Interviewer: How does a nanobody grip a surface of strands and loops rich in serines and acidic side chains, where polar groups that give up water need new partners? That is the problem posed by SufD, an FeS assembly protein from Katanobacteria.

The target sequence, possibly a single domain, is: MKKELITFGATDVVTVSPVENTLFIIDYQAWHAKKQLEVLLAQEGVSCQIICAYKLLPNQILDLVTRVTHIAPNTSCDTKVRGVLYDKAKSTYIGEIVIDSRAQGSSSYLENAALVIGSATHNHTEPILKIEADDVSASHSSFTGRIDAGLLYYLQSRGMAITQAEKLLAKAFLASVGV

The starting nanobody is: QVQLQESGGGLVQAGGSLRLSCAASGNIDNIWRMGWYRQAPGKERELVASISSKGYTYYADSVKGRFTISRDNAKNTVYLQMNSLKPEDTAVYYCAARGRPQPPPGGFFGGPIYYWGQGTQVTVSS

The two are predicted to dock like this:
């Protein structure tokens, strides 16, 4: 599977139309502007994956949109977004799945999860599903939560300082996107 | 759990025909699409043909006009009729089934669910 790194740089909108199976890796670069990745699945039988694992240090902001548009039949996309939020971090993520009436037999899945470590954080997620084909499979899930108190207590009872335990669990959470 | 039982593979001369069968059993209520993938030595597994529960079919360009997929809903079985076989069709053919996602309560993951058969060898001699 081809791998493509998406950094955006000074660009706010990146549009791609893969002709072969592709993994898109979104790399957070401490942006201050809204960033949008558009993936157009216009080649029959093409599948892609989108992954984004981000860490918002105190006062950092993420404002991200992904839009996956299934145009051709039998296309697929699996989107995984995971973030860790520290004090006063703000994240906004809009995940859009569009399946055109022509894109029969297509599938699209979007999973977003955020782990809140800090306080005074803001985490907003919005799924958008625009499904015009009837022979498809599409869904989304979104989760926001804090570190499990029992697990955090367990690591501390084994001699780990709370900050070390939080860093370990944050690293494991981000690694679960498979990168 | 879903079990996929494949049959019908074998050795055939170029220009000949084979019919593959795949019967699905077990917890099949969530299966929305079934089909066939193939993998030749040193190549990636590729989708050959698939059929939805509503009868929508897909064929790879390399097999269009030669292969026909069909489904017997009463038997939960899909068939691949392979005509005008070429040496390039030589591969292991895997039956596959896709379920609709069933996100667990409070869980993170709702991605596609794929079930695979063990594969059946198709060899087309020149």
């Amino acid at each position: 599977m081809k791998k493509e790194l998406i950094t955006f740089g000074a660009t706010d909108v990146v549009t791609v139309s893969p002709v072969e199976n592709t993994l898109f890796i979104i790399d957070y670069q401490a942006w201050h502007a809204k960033k949008q990745l558009e993936v157009l699945l216009a080649q029959e039988g093409v599948s892609c994956q989108i992954i984004c694992a981000y860490k918002l240090l105190p006062n950092q902001i993420l404002d991200l949109v992904t839009r996956v548009t299934h145009i051709a039949p039998n296309t697929s996309c699996d989107t995984k977004v995971r973030g860790v939020l520290y004090d006063k971090a703000k994240s906004t993520y809009i995940g859009e799945i569009v399946i055109d009436s022509r894109a029969q037999g297509s599938s699209s899945y979007l999973e977003n999860a955020a782990l809140v470590i800090g306080s005074a954080t803001h985490n907003h997620t919005e799924p958008i599903l625009k499904i015009e084909a009837d022979d498809v499979s599409a869904s989304h899930s979104s989760f926001t939560g804090r570190i499990d108190a029992g697990l955090l207590y367990y690591l501390q009872s084994r001699g780990m300082a709370i900050t070390q335990a939080e860093k370990l669990l944050a690293k494991a959470f981000l690694a679960s996107v498979g990168v | 759990q879903v079990q996929l039982q494949e049959s019908g593979g074998g050795l055939v001369q170029a220009g000949g025909s084979l019919r593959l069968s795949c019967a699905a059993s077990g917890n099949i209520d969530n299966i929305w699409r079934m089909g066939w993938y193939r993998q030749a030595p040193g190549k990636e597994r590729e989708l050959v043909a698939s059929i939805s529960s509503k009868g929508y079919t897909y064929y790879a360009d390399s097999v269009k006009g030669r292969f026909t997929i069909s489904r017997d809903n009463a038997k939960n079985t899909v068939y691949l009729q392979m005509n005008s076989l070429k040496p390039e069709d030589t591969a292991v053919y895997y039956c596959a089934a896709r379920g609709r996602p069933q996100p667990p309560p409070g869980g993170f993951f709702g991605g596609p669910i794929y079930y695979w058969g063990q594969g059946t060898q198709v060899t087309v001699s020149s």

Designer: Every structure and outcome here is a computed prediction, untested by experiment. Numbering runs sequentially along each chain, not by an antibody scheme. Each mutant of the binder is compared with the baseline, the best design so far.

Interviewer: The binder's Arg33, in CDR1, forms a salt bridge with target Asp135. Does R33H give the target a stronger partner?

Designer: No, a weaker one is predicted, with no reliable placement on the target. Histidine is shorter and mostly uncharged, so it probably cannot keep that bridge.

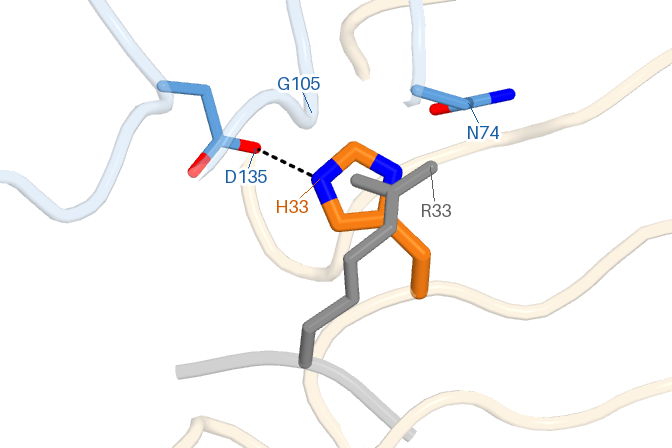
R33H near target Asn74, Gly105 and Asp135, with the old side chain gray, the new one orange and the target blue. These views use one predicted model apiece and draw its polar contacts as dashes; the discussion ignores those that don't recur across predictions.

Interviewer: Binder Ser52 hydrogen-bonds to target Asp135, Arg98 grazes target Gly105 and Ser107, and Arg100 bonds to the target's Val136 backbone. What is the impact of S52F, R98N and R100E together?

Designer: Predicted binding strength decreases, and the docking becomes uncertain. Losing a hydroxyl or making the binder more negative beside an acidic surface could each hurt, but the effects cannot be separated.

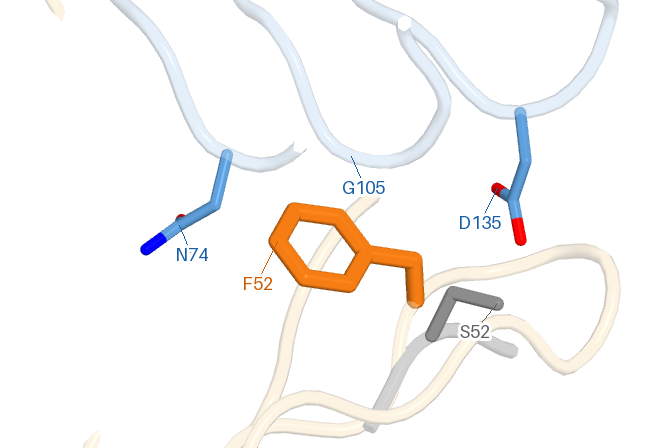
S52F near target Asn74, Gly105 and Asp135.

Interviewer: Staying with Arg98 in CDR3, take R98T with G110A and G111Q. Binder Gly110 brushes target Tyr109 and Glu111, while Gly111 has no steady contact. Gain, loss or neutral?

Designer: Neutral in the prediction, so the baseline stays. The pose shifts, Thr98 has no lasting contact, Ala110 skims target Ser139 and Ser141, and Gln111 bonds to target Glu111. Gains and losses may cancel.

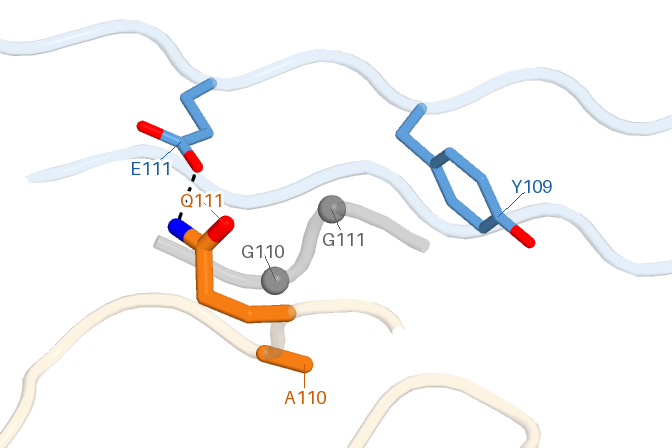
G110A and G111Q near target Tyr109 and Glu111.

Interviewer: Binder Pro112, also in CDR3, rests against target Tyr109. How would binding shift with P112G?

Designer: It would likely weaken, and no dependable pose emerges. Glycine gives up both the ring's packing and its backbone restraint, which this version of the loop may need.

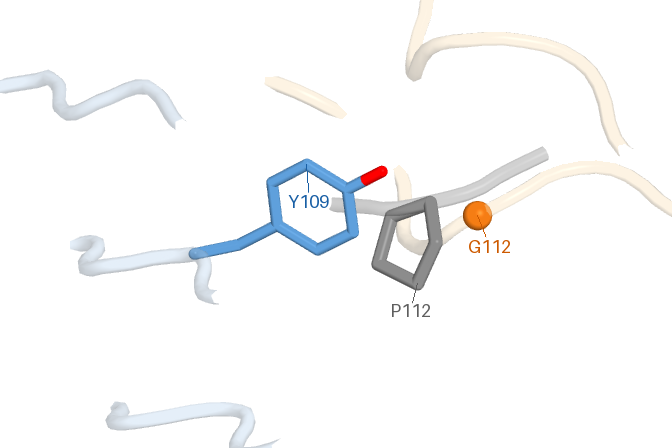
P112G near target Tyr109.

Interviewer: In CDR2, Tyr58 lies against target Glu44 and Asn74. What is the expected outcome of Y58R?

Designer: Likely impaired relative to the baseline, with no settled binding mode. Arginine might seem a match for the glutamate, but the flat aromatic ring probably serves this patch better.

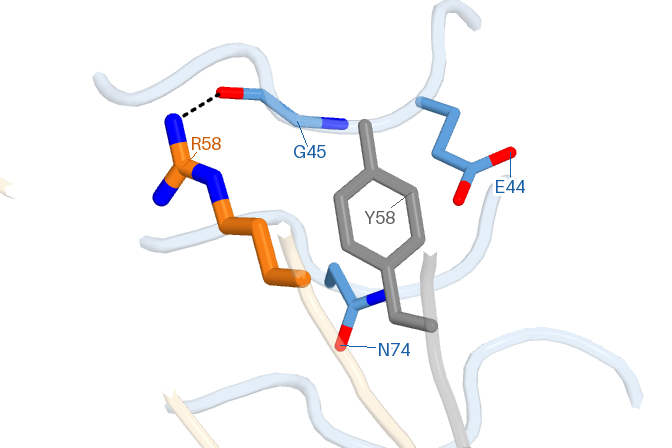
Y58R near target Glu44, Gly45 and Asn74.

Interviewer: Nearby, binder Tyr56 packs against target Gln104 and Asp135. What happens to binding with Y56S?

Designer: It likely goes up, and this becomes the baseline. Ser56 hydrogen-bonds to Asp135, and a short hydroxyl probably suits that carboxylate better than a bulky ring. Binder Trp32 also gains packing on target Ser106, and the binder's Thr57 and Gly110 backbones bond to target Asn74 and Tyr109, respectively.

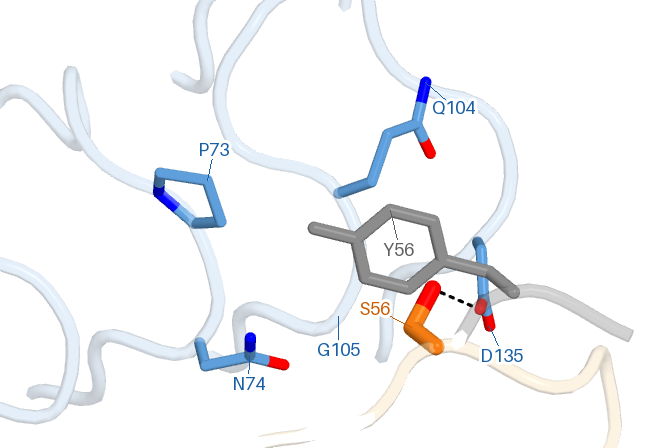
Y56S near target Asn74, Gln104 and Asp135.

Interviewer: Binder Trp32 covers target Gly105 through Ser107, plus Val136 and Ser137, while Ser52 bonds to Asp135. Do W32F and S52T make a stronger partner?

Designer: Yes, a stronger one is predicted, and both are kept. Phe32 covers the same patch and adds Asp135, while Thr52 retains its bond and also packs against that aspartate. The binder's Gly110 loses its bond to target Tyr109. A snugger fit around Asp135 may explain the gain, though neither replacement can be credited alone.

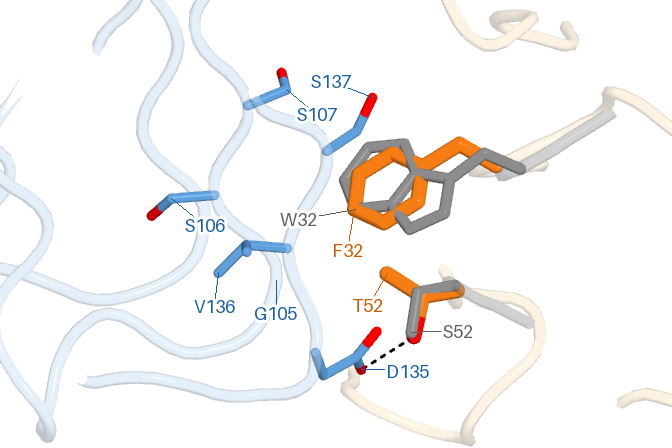
W32F and S52T near target Gly105, Asp135, Val136 and Ser137.

Interviewer: Thr52 now holds target Asp135, and Tyr58 covers target Glu44, Gly45 and Asn74. In CDR3, Phe109 lies across target Arg82, Glu111 through Ala113, and Ser141 through Phe143. What is the impact of T52R, Y58G and F109W?

Designer: Predicted binding strength decreases sharply, leaving no credible pose. Three contact points change at once, so the cause is unclear, although losing the hydroxyl at 52 and the ring at 58 echoes earlier losses.

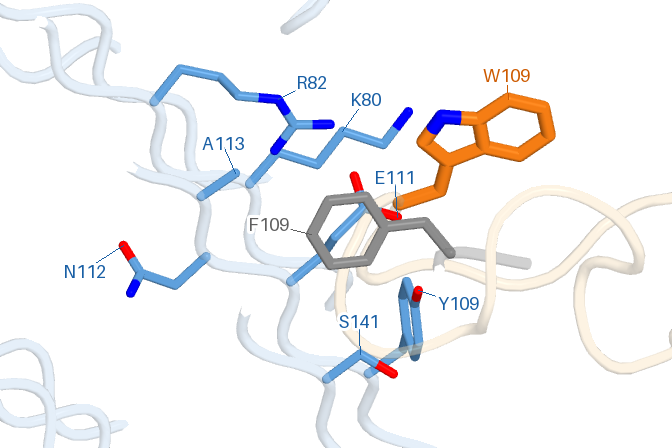
F109W, laid onto the earlier design's pose, near target Arg82, Glu111, Ala113 and Ser141.

Interviewer: And F109G alone, removing the ring from that same broad patch? Gain, loss or neutral?

Designer: A predicted gain, and the new baseline. The Gly109 backbone bonds to target Tyr109 and Glu111. Binder Phe108 gains packing on target Arg82 and Glu111, and Pro103 on target Ser141. Removing the side chain probably lets the main chain approach the strands while the neighboring ring takes over some packing.

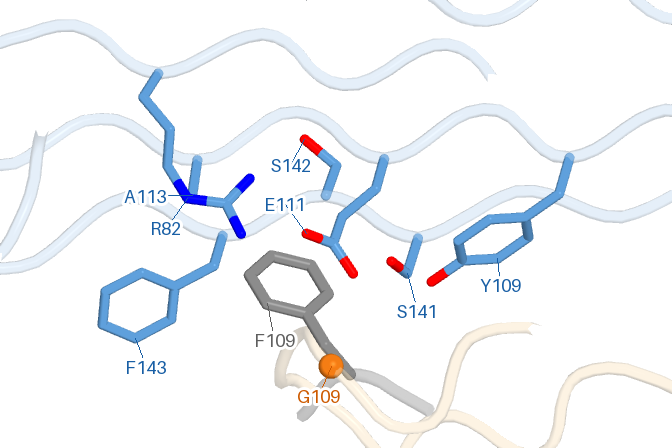
F109G near target Arg82, Tyr109, Glu111 and Phe143.

Interviewer: Binder Pro112 still sits on target Tyr109. How would binding shift with P112I?

Designer: It would likely weaken. Unlike proline, isoleucine has a backbone NH, and the Ile112 backbone bonds to target Asp78. The binder's Gly107 and Gly110 also gain bonds to target Ser141 and Lys80. But binder Arg98 loses the salt bridge it has with Asp78 in this baseline, and Arg100 releases target Val136, which may outweigh those gains.

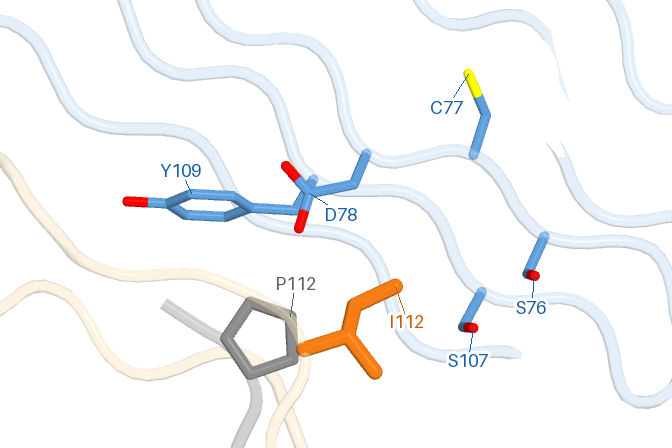
P112I near target Asp78, Ser107 and Tyr109.

Interviewer: Binder Arg33 now bonds to target Asn74 and the Gly105 backbone, Gly107 skims target Ser141 through Phe143, and Tyr114 bonds to target Asp78. What is expected from R33A, G107S and Y114H?

Designer: Binding is likely impaired. None of the new residues holds a steady contact. The lost hydrogen bonds are a plausible cause, but no single replacement can be blamed.

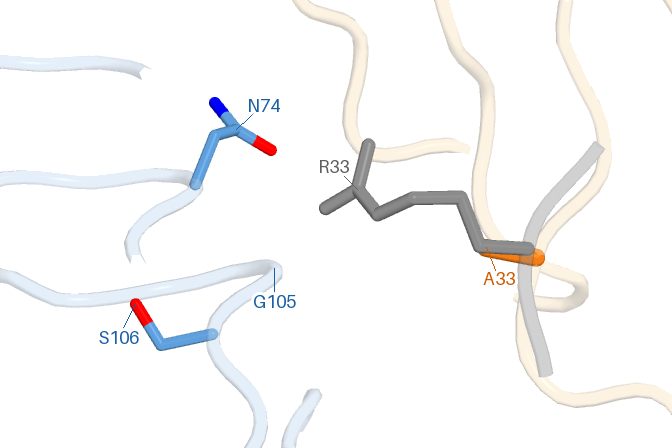
R33A near target Asn74, Gly105 and Ser106.

Interviewer: Binder Pro104 has no lasting contact, while Pro112 leans on target Tyr109. What happens with P104G and P112I together?

Designer: Binding likely goes down. Gly104 finds no partner, and Ile112 only brushes target Cys77, Asp78, Ser107 and Tyr109. The binder's Arg98 salt bridge and Arg100 bond disappear again, so the added flexibility apparently does not offset the cost of P112I.

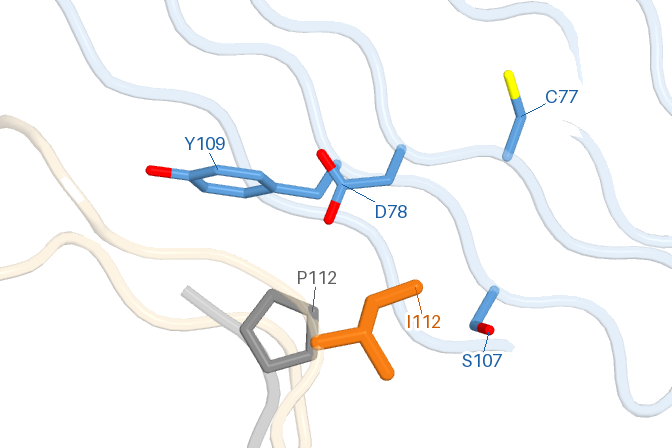
P112I near target Cys77, Asp78, Ser107 and Tyr109.

Interviewer: Binder Arg98 pairs with target Asp78 and hydrogen-bonds to target Ser107. Does R98I make a stronger partner?

Designer: No, a weaker one is predicted. Ile98 makes no steady contact, and binder Phe32 loses its packing on target Asp135. A hydrocarbon can replace neither polar interaction, which probably matters now that Arg98 is more engaged than at the start.

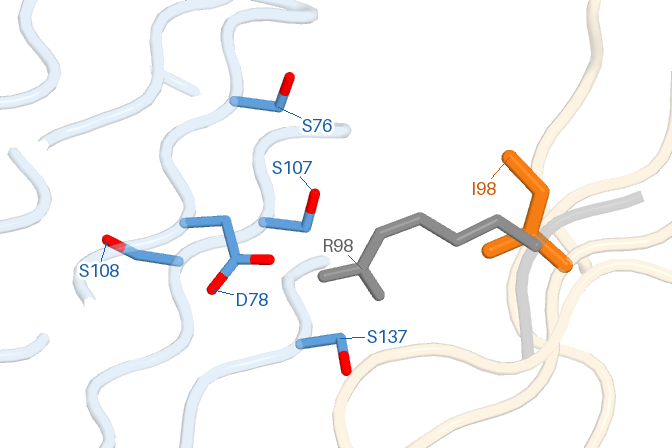
R98I near target Asp78, Ser107 and Ser137.

Interviewer: What is the impact of P112G on this baseline, again removing the ring that meets target Tyr109?

Designer: Predicted binding strength is essentially unaffected, and the baseline stays. The Gly112 backbone bonds to target Asp78, and binder Arg98 packs on Tyr109, perhaps compensating for the ring and for contacts lost elsewhere. The same replacement hurts the starting design, so its cost seems to depend on the surrounding residues.

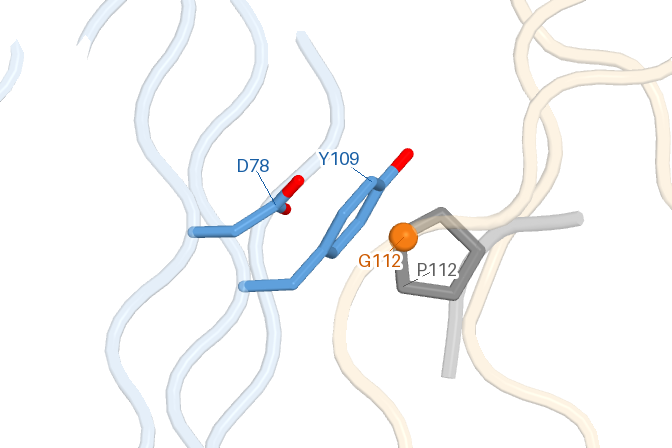
P112G near target Asp78 and Tyr109.

Interviewer: Consider R33T with P104G and P112I. Binder Arg33 holds target Asn74 and Gly105, Pro104 has no steady partner, and Pro112 meets target Tyr109. Gain, loss or neutral?

Designer: A predicted gain, and all three enter the baseline. Thr33 only grazes target Gly105, and Gly104 target Tyr109. Ile112 bonds through its backbone to target Asp78 and packs on target Ser107. Binder Arg98 now bonds to Asn74 and the Gly105 backbone, Arg33's former partners.

Since P104G with P112I loses without it, R33T makes the difference in this setting. The shorter side chain probably makes room for Arg98, leaving Asp78 to Ile112.

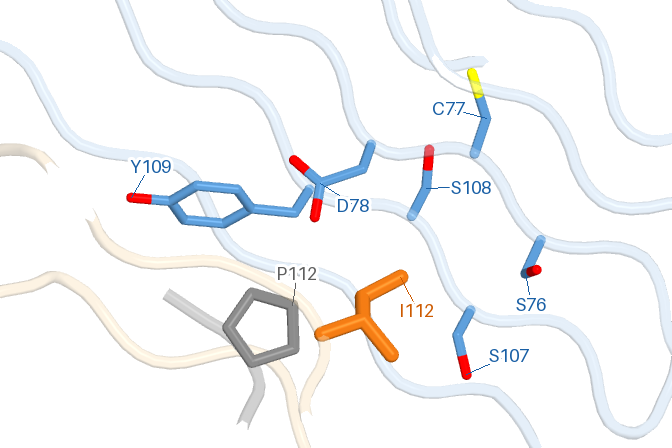
P112I near target Asp78, Ser107 and Tyr109.

Interviewer: Binder Ile28, in CDR1, has no steady target contact. How would binding shift with I28T?

Designer: It would probably not shift, so the baseline stands. Thr28 also stays clear of the target, which may explain the indifference, though binder Ser56 loses its packing on target Gln104.

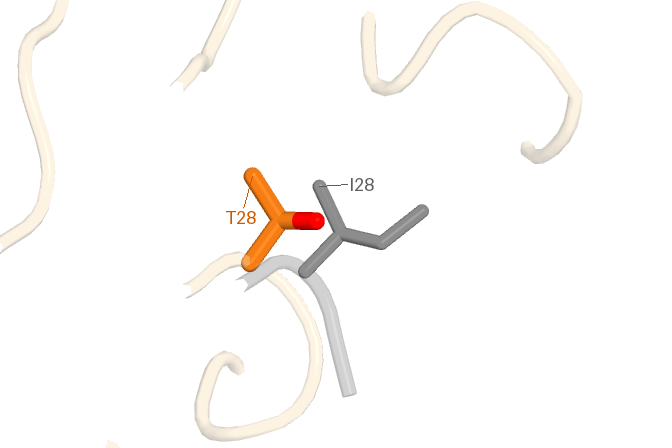
I28T, with no target residue close enough to be drawn.

Interviewer: Binder Ser53, in CDR2, also lacks a lasting contact. What is expected from S53D?

Designer: Likely comparable binding, and it is not kept. Asp53 puts a negative charge near target Asp135, and binder Ser56 again leaves target Gln104. The contacts do not explain why the like charges are tolerated.

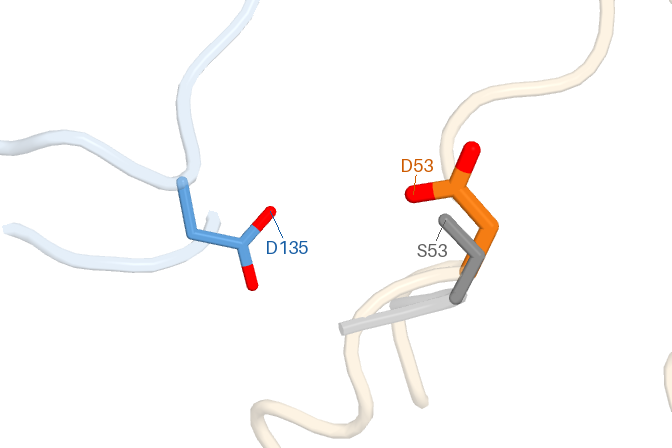
S53D near target Asp135.

Interviewer: Binder Gly111 lightly touches target Asp78 and Tyr109. What happens with G111N?

Designer: Binding likely goes down steeply. Asn111 only brushes those residues and target Lys80, while binder Pro101 loses packing on target Ser139. Such small changes hardly explain the drop. The loop may now need glycine's backbone freedom, although glutamine is tolerated here in an earlier, combined mutant with a shifted pose.

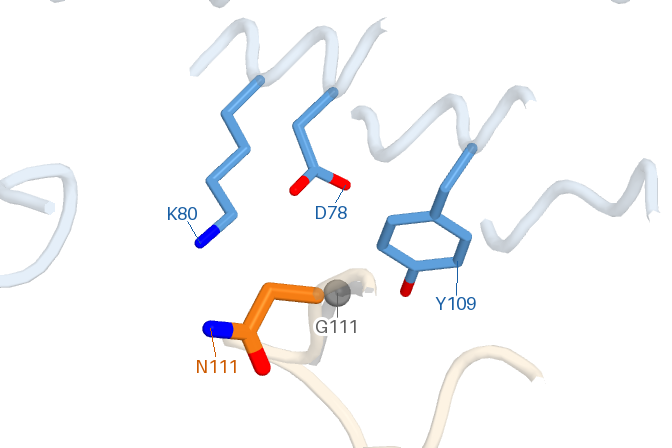
G111N near target Asp78, Lys80 and Tyr109.

Interviewer: Which design comes out best overall?

Designer: The one carrying W32F, R33T, S52T, Y56S, P104G, F109G and P112I. It is predicted to bind far better than the start, with a confidently modelled interface.

Its sequence is: QVQLQESGGGLVQAGGSLRLSCAASGNIDNIFTMGWYRQAPGKERELVASITSKGSTYYADSVKGRFTISRDNAKNTVYLQMNSLKPEDTAVYYCAARGRPQPGPGGFGGGIIYYWGQGTQVTVSS

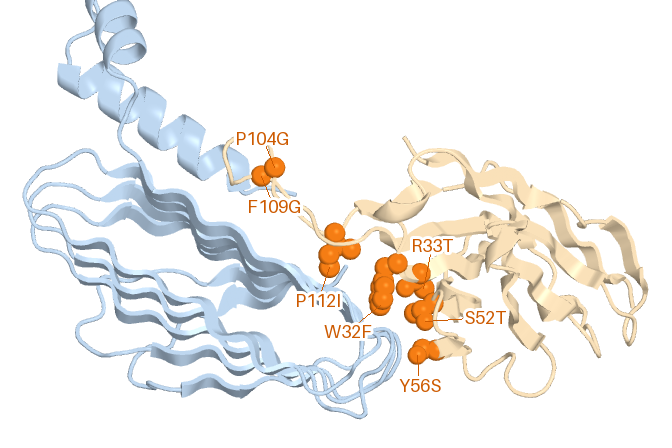
The whole final complex, with the target pale blue, the binder pale orange and side chains that differ from the start as orange spheres.

Interviewer: What does this target want from a binder?

Designer: Around target Asp135, the predictions favor small hydroxyls at binder positions 52 and 56, with Phe32 packing alongside and Lys54 bonding to the target's Asp134 backbone. They favor Tyr58 over target Glu44, Gly45 and Asn74, and Arg98 reaching target Asn74, Gly105 and Ser107, with a short residue at 33 when Gly104 and Ile112 are present.

Along the strands, they favor main-chain bonding: binder Gly107 to target Ser141, Gly109 and Gly110 to target Glu111, Gly110 also to target Lys80, and Ile112 to target Asp78. Binder Pro101 and Phe108 supply packing, the latter against target Arg82, Glu111, Ala113, Phe143 and Phe173.

They argue against bulky side chains at binder positions 56 and 109, and probably 52, and against losing the ring at 58. Once CDR3 is seated this way, they also disfavor asparagine at 111 and a nonpolar residue at 98. Positions 33 and 112 are best judged together, because the predicted value of one depends on the other.